# Minibinder mutants against a UpxY family transcription antiterminator

The target is a UpxY family transcription antiterminator from Calditrichota.

Target sequence: MEKWYVLYTRPRHEKKVRDGLIEKNIEVFLPLLTKTLVYKNRKKKSEVPLFNSYLFARFDYKNRFTILETHGVIKLVNFKGVPGVVPEWQIESLRKMLENPESLMLESYFKQGDLVEVVQGPFKGMRGTVVNRKGETRLLITIDGIMQTVSVEIDADNVEAVKQEMPA

Starting binder sequence: SAYAKFLAFLYNHIKNSEVRMYMFYAFNFGVENGLTEEKRKEYEKVLREEFGLSDEEIKKFMEILDEAVKEKQ

Computed backbone of the complex, before any changes:
Amino acid sequence: MEKWYVLYTRPRHEKKVRDGLIEKNIEVFLPLLTKTLVYKNRKKKSEVPLFNSYLFARFDYKNRFTILETHGVIKLVNFKGVPGVVPEWQIESLRKMLENPESLMLESYFKQGDLVEVVQGPFKGMRGTVVNRKGETRLLITIDGIMQTVSVEIDADNVEAVKQEMPA
Amino acid sequence: SAYAKFLAFLYNHIKNSEVRMYMFYAFNFGVENGLTEEKRKEYEKVLREEFGLSDEEIKKFMEILDEAVKEKQ
């Protein structure tokens, strides 16, 4: 029976191993986290492995030598002498979370009462307080102006958390 | 969700990928099978003694894992 196993690879060979295994018709999953970098007012996306030197491959254990012969594969990861098996649902859960990392950041970073600063859009540079979430990717925030307070719904990608401690 | 907290914890606080992978395995095992006191002590010992994590890091991970196991029930 085919199961998901964990492979350890040479440094910076994760994608090379993935491609080599795909050529052998082996199902693979390399968890990548996409970072957005801003350079000269341009966004550049960079994909980095969540687990450097690791990836997942689905195969029958009796065929493991075909995997181990693949260039860049160092070993099959064991825990306490038993090959590490990852349940299918865990692979799918990780895949879904990594396809939408903004939802992961919202789950972690923004809650009612948090102080945020708007970093893009018409309210750029203003600070506000999170009132609540509006779905998975948007926030309702209150921005205190000089003469009035307004509530706005804004994309979570357009704000950053403000640290609670004052600068020294 | 506990899974989201776990991934955020790994991303923000654990830089060593071997530790990340061990934690991923321990997390998955705990969610699948529950967390006995024997397994808890095993994970804490390995994280402290083999990987050199601080008591604070270990405590945070175990809290997230406990939360995940509770959510499965």

All structures here are models, and every statement about binding is a prediction drawn from a modeled interface, not a measurement.

## 1. Y25W

Y25, in the binder's second helix, lies against the target's loop residues F79 and G84. Replacing it with tryptophan is predicted to weaken binding greatly, and the starting design remains the parent sequence.

The mutant cannot be placed on the target with confidence, so there are no new contacts to inspect. The larger indole ring may be hard to accommodate as this binder sits, though that is only a guess.

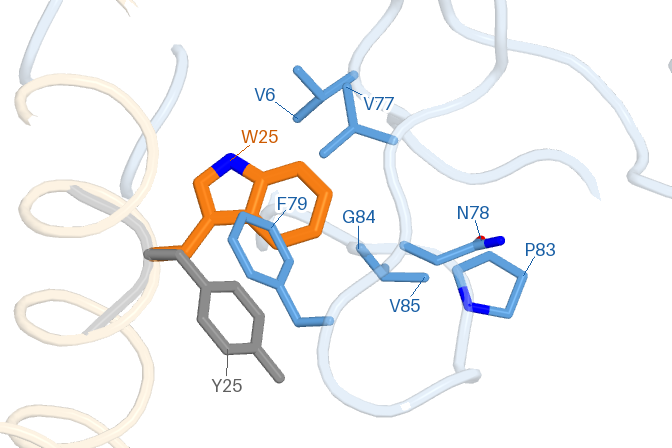
Y25W, laid onto the parent's pose near target F79, P83, G84 and V85, with the old side chain gray, the new one orange and target residues blue. These views use one predicted model apiece and draw its polar contacts as dashes; the description keeps to bonds found in a majority of the models.

## 2. Y3F

This mutation removes the hydroxyl from Y3, a residue of the binder's first helix that rests on target S93, L94 and M97. Predicted binding is weaker, so the parent sequence stays as it is.

Again no reliable pose emerges. Phenylalanine would ordinarily suit a leucine and methionine surface, and the parent's contacts do not explain the loss.

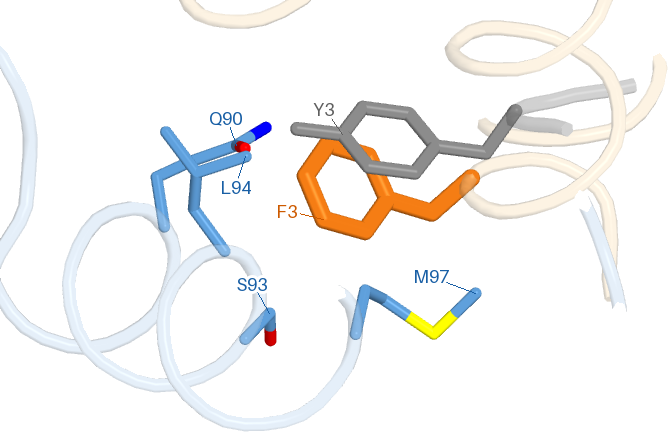
Y3F beside target Q90, S93, L94 and M97.

## 3. N28D

In the binder's second helix, N28 touches target Q90 and forms a hydrogen bond with it. The change to aspartate is predicted to be very harmful and is not kept.

The model finds no dependable arrangement for this complex. Aspartate has nearly the shape of asparagine, but it carries a negative charge and its side chain cannot donate a hydrogen bond. Either difference could be costly next to a neutral glutamine in a partly buried site.

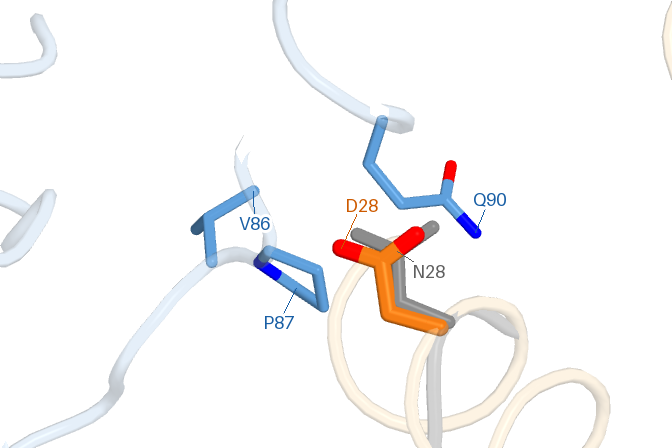
N28D, laid onto the parent's pose, with target V86, P87 and Q90.

## 4. N28S

The same binder asparagine, hydrogen-bonded to target Q90, now becomes serine. This is predicted to strengthen binding, and the mutant becomes the parent sequence.

S28 keeps a hydrogen bond to Q90 with a shorter side chain. Binder Y3 and F24 both gain contact with Q90, and Y3 adds a hydrogen bond to the backbone of target L94. A small, neutral residue probably satisfies the glutamine while letting the aromatic rings settle around it. The charged aspartate would offer no such extra room.

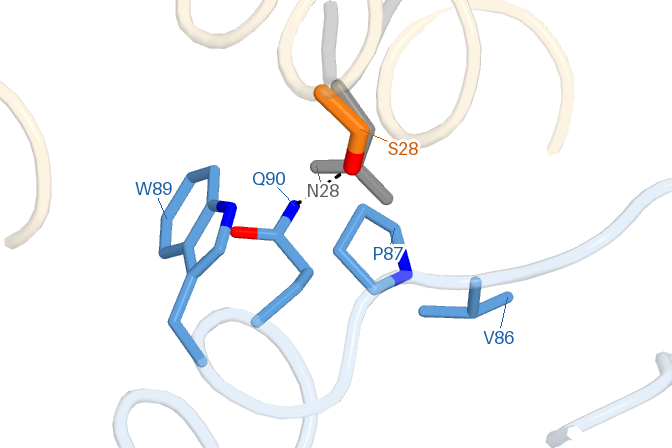
N28S among target V86, P87, W89 and Q90.

## 5. Y25W

With S28 in place, binder Y25 touches only target F79, and it is again changed to tryptophan. Predicted binding is much stronger. Y25W joins N28S in the parent sequence.

W25 spreads across target F79, V82 and G84. Elsewhere, binder Y3 gains a hydrogen bond to target Q90 and S28 reaches target P87. Binder A4 loses its contact with target M97, and the salt bridge from binder E42 to target K80 disappears.

The broad indole likely covers this nonpolar loop better than tyrosine does. Mutant 1 differs only in having asparagine at position 28, so the predicted benefit depends on that neighbor. The two positions are about one helical turn apart, and serine may let the helix sit in a way that accommodates the larger ring.

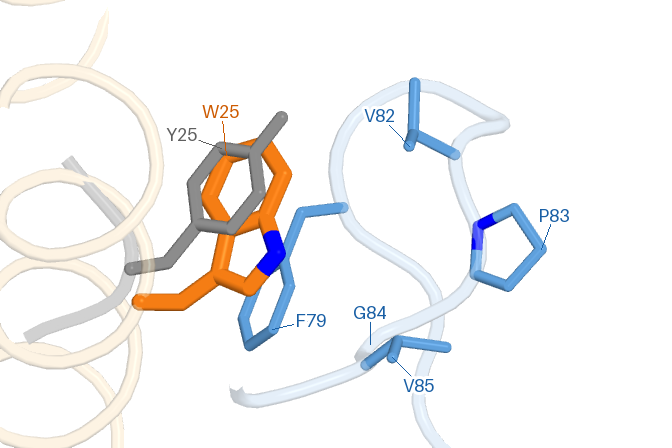
Y25W against target F79, V82, P83, G84 and V85.

## 6. R20L

R20, on the binder's second helix, lies along target F51 and donates a hydrogen bond to the backbone of target L50. Leucine here is predicted to weaken binding sharply, leaving the parent sequence unchanged.

L20 still touches F51 but has no way to make the hydrogen bond. Binder Y3 also loses its hydrogen bonds to target Q90 and L94. Arginine seems to do two jobs, offering its hydrocarbon stem to the ring and its polar tip to the backbone, and leucine can do only the first.

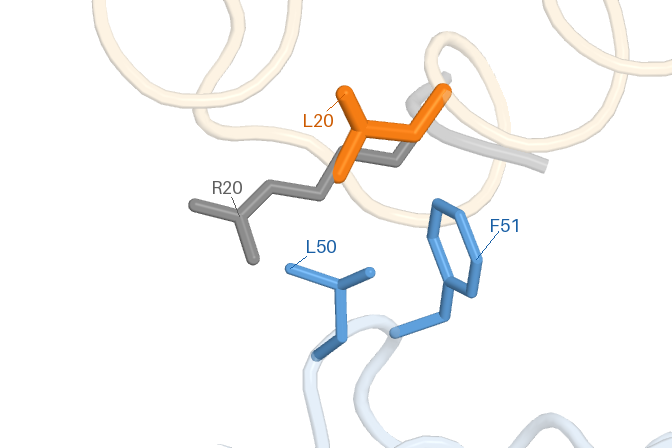
R20L next to target L50 and F51.

## 7. Y3F

In the current parent sequence, binder Y3 contacts target W89, Q90, S93 and M97, with hydrogen bonds to Q90 and the L94 backbone. Changing it to phenylalanine is predicted to be helpful, and Y3F is carried forward with N28S and Y25W.

F3 gives up both hydrogen bonds and nestles against target Q90, S93, L94 and M97. Binder W25 gains a hydrogen bond to the backbone of target V85, while S28 loses touch with target P87.

The plain ring may fit this helical surface better once the neighboring binder helix carries S28 and W25. The same mutation is predicted to be harmful in the starting design, so phenylalanine is not favored in every setting. These mutants do not show which of the two earlier changes makes the difference.

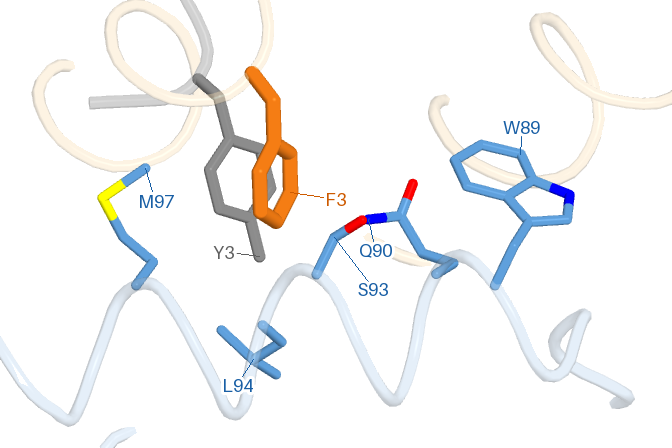
Y3F with target W89, Q90, S93, L94 and M97.

## 8. A4V

A4, in the binder's first helix, touches target M97. Valine in its place is predicted to be harmless but no real help, and the parent sequence keeps alanine.

V4 meets the same methionine, while binder F3 loses its own contact with it. The added bulk appears to redistribute packing around M97 without improving it.

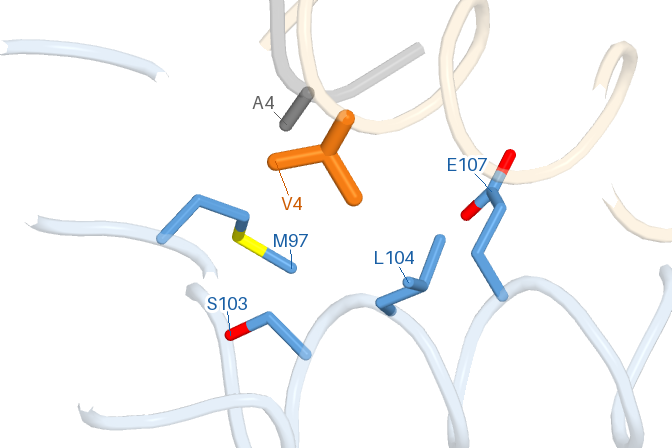
A4V near target M97, S103, L104 and E107.

## 9. F27N

F27 sits in the binder's second helix and only grazes target Q90. With asparagine there, predicted binding is far weaker, and the mutation is dropped.

N27 forms a hydrogen bond to Q90, and binder K72 gains a contact with target W89, so the contacts alone do not account for the result. The phenyl ring may support the binder's own fold, and asparagine is also a poor helix former. An added hydrogen bond does not guarantee a better design.

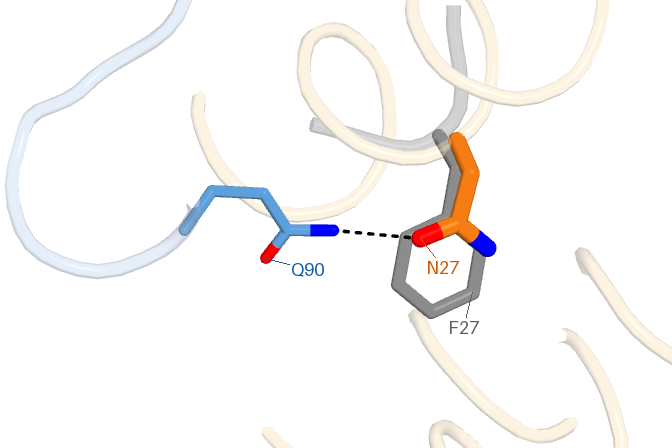
F27N beside target Q90.

## 10. Y11W

Y11, on the binder's first helix, leans on target L33, L104 and M105. Tryptophan leaves predicted binding about the same, so the parent sequence is retained.

W11 keeps L33 but trades L104 and M105 for target K35 and V48. Binder V46 also loses contact with target K80. The larger ring seems to exchange one patch for another of similar worth.

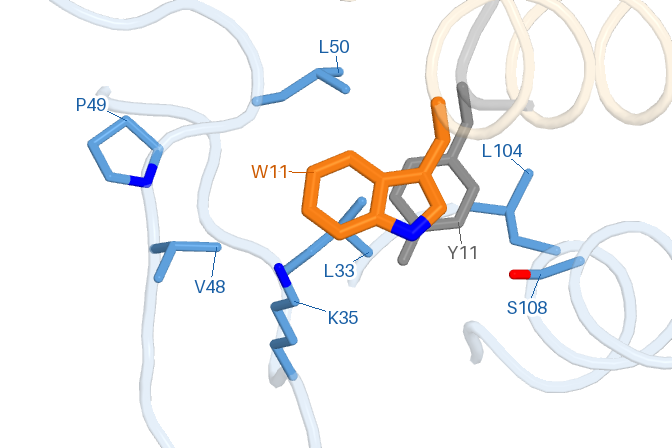
Y11W among target L33, K35, V48, L50 and L104.

## 11. M21L

From the binder's second helix, M21 reaches into a hydrophobic pocket lined by target V6, F51, Y54, F56 and F79. The switch to leucine is predicted to be severely harmful, and methionine stays.

L21 retains only V6 and Y54. The losses spread, as binder F3 parts from target M97, binder L10 from target F51 and binder W25 from target V82. Methionine's long, flexible chain can probably thread between the aromatic rings in a way that the shorter, branched leucine cannot. Shape appears to matter here as much as hydrophobicity.

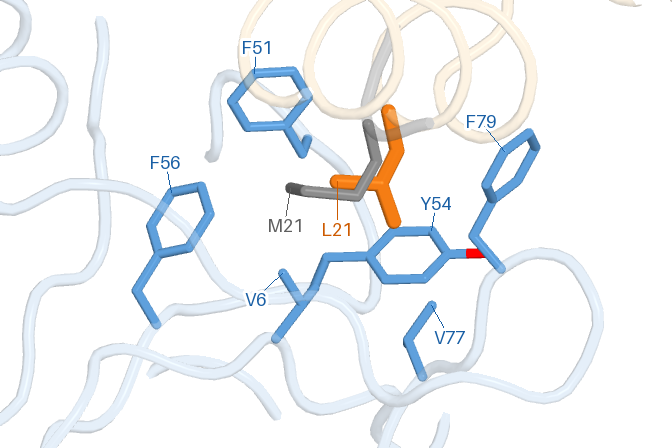
M21L with target V6, F51, Y54, F56 and F79.

## 12. A8E

A8, in the binder's first helix, makes only glancing contact with target L104 and S108. Glutamate is predicted to make no appreciable difference and is not adopted.

E8 lies against target L104 and M105 and forms a hydrogen bond to the M105 backbone. The cost of drawing a charged group away from water may cancel the value of these contacts.

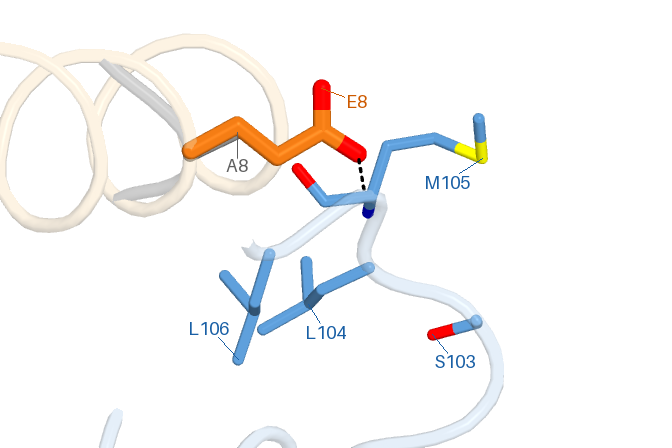
A8E, with the parent binder laid onto the new pose, near target S103, L104, M105 and L106.

## 13. F27Y

Binder F27, which just brushes target Q90, gains a hydroxyl to become tyrosine. Predicted binding is essentially unchanged, and so is the parent sequence.

Y27 rests on target W89. Binder S28 picks up target P87 and W89, and the backbone of binder F24 forms a hydrogen bond to Q90, but binder W25 loses its bond to target V85. Set beside F27N, this suggests that keeping a large ring at position 27 matters more than the particular target contact it makes.

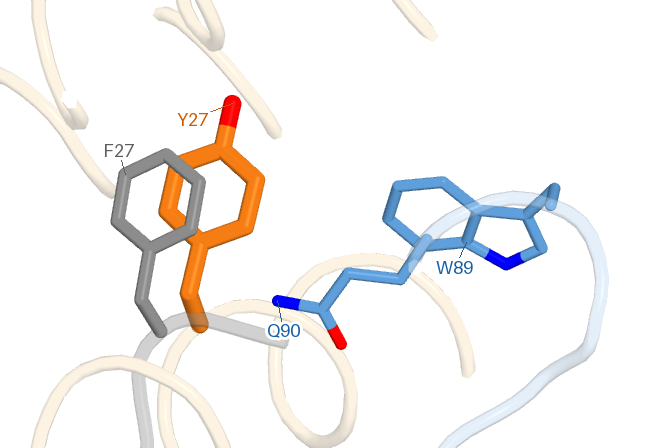
F27Y next to target W89 and Q90.

## 14. E50D

E50, in the binder's third helix, forms a salt bridge with target K80. Shortening it to aspartate is predicted to be harmless, without a gain, so glutamate remains in the parent sequence.

D50 makes the same salt bridge. The flexible lysine can likely adjust to either acid.

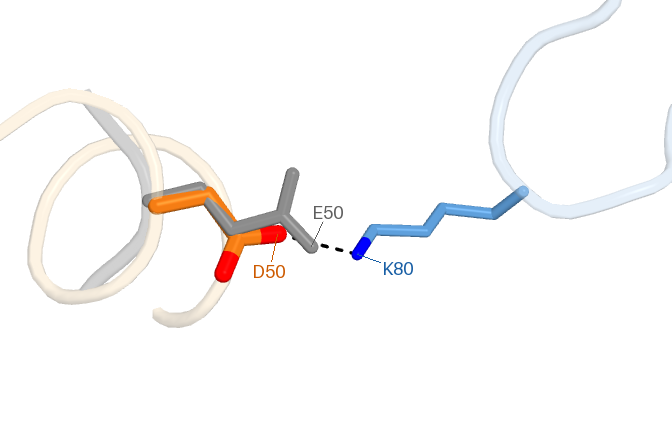
E50D facing target K80.

## 15. E32Y

E32, on the binder's second helix, contacts target P87 and forms a hydrogen bond with target W89. Tyrosine at this position is predicted to weaken binding drastically and is not carried forward.

No trustworthy pose is obtained, so any explanation is tentative. A carboxylate is a good acceptor for the tryptophan's ring NH, and a bulky tyrosine may both lose that bond and crowd the proline.

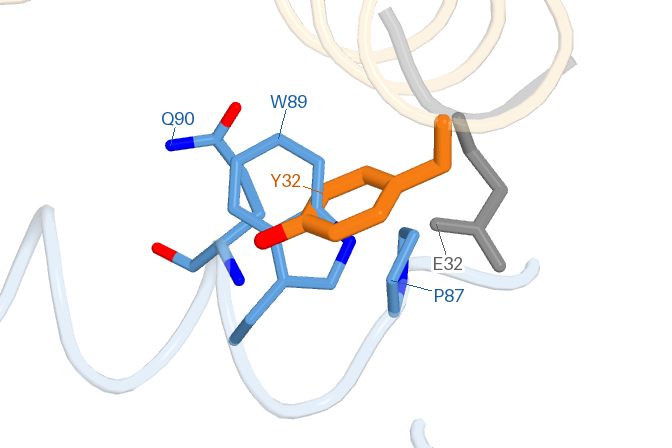
E32Y, laid onto the parent's pose, with target P87, W89 and Q90.

## 16. Y22F

Y22, in the binder's second helix, sits against target F79. Removing its hydroxyl has a neutral predicted effect, and the parent sequence stands.

F22 keeps the F79 contact, suggesting that the ring does the work. Other contacts shuffle: binder F27 gains target W89, binder S28 trades its packing against target Q90 for P87, and the backbone of binder F24 bonds to Q90. Binder W25 loses its hydrogen bond to target V85.

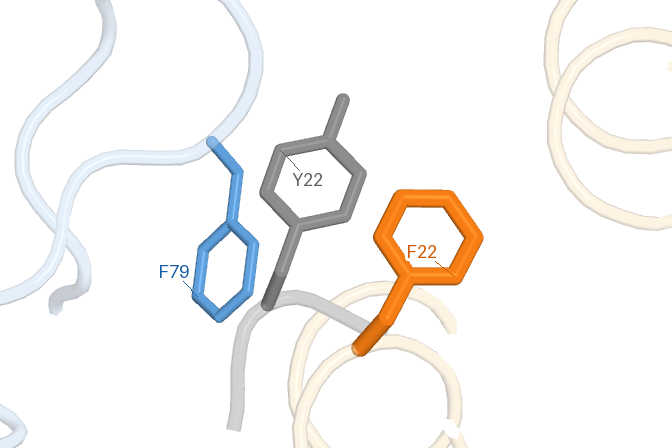
Y22F against target F79.

## The best design

The best design carries Y3F, Y25W and N28S. Its interface is modeled with confidence, and its predicted binding is much stronger than that of the starting design.

Final binder sequence: SAFAKFLAFLYNHIKNSEVRMYMFWAFSFGVENGLTEEKRKEYEKVLREEFGLSDEEIKKFMEILDEAVKEKQ

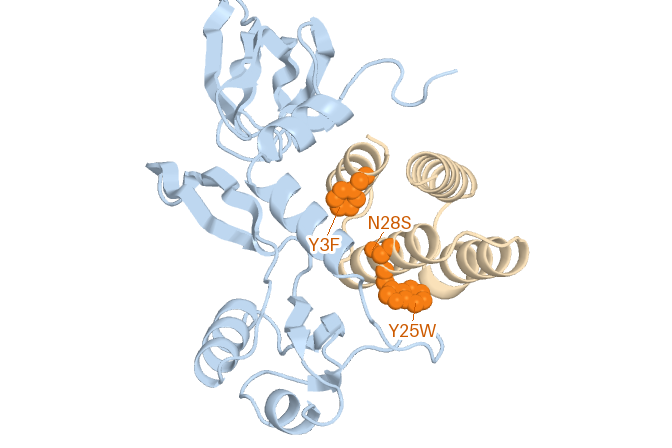
The whole final complex, with the target pale blue, the binder pale orange and the side chains that differ from the start shown as orange spheres.

## What this target wants from a binder

The predictions favor a binder whose second helix covers the target's aromatic patch. Methionine at binder position 21 fills the pocket formed by target V6, F51, Y54, F56 and F79. Binder F24, not mutated here, spans target F51, F56, V86, Q90 and L94. Tryptophan at binder position 25 covers the target loop from F79 to V85, and phenylalanine at position 3 suits the target helix around L94 and M97.

Around this core, the models favor specific polar partners on the binder: arginine at 20 for the target's L50 backbone, serine at 28 for target Q90, and glutamate at 32 for target W89. Binder position 27 does best with an aromatic ring despite its slight contact with the target. Positions 4, 8, 11, 22 and 50 each tolerate the one substitution tried, with no predicted gain.

The predictions argue against leucine at binder positions 20 and 21, asparagine at 27, aspartate at 28 and tyrosine at 32. They also argue against judging a mutation apart from its neighbors. W25 is favored only once S28 is present, and F3 is favored alongside both of them but not in the starting design.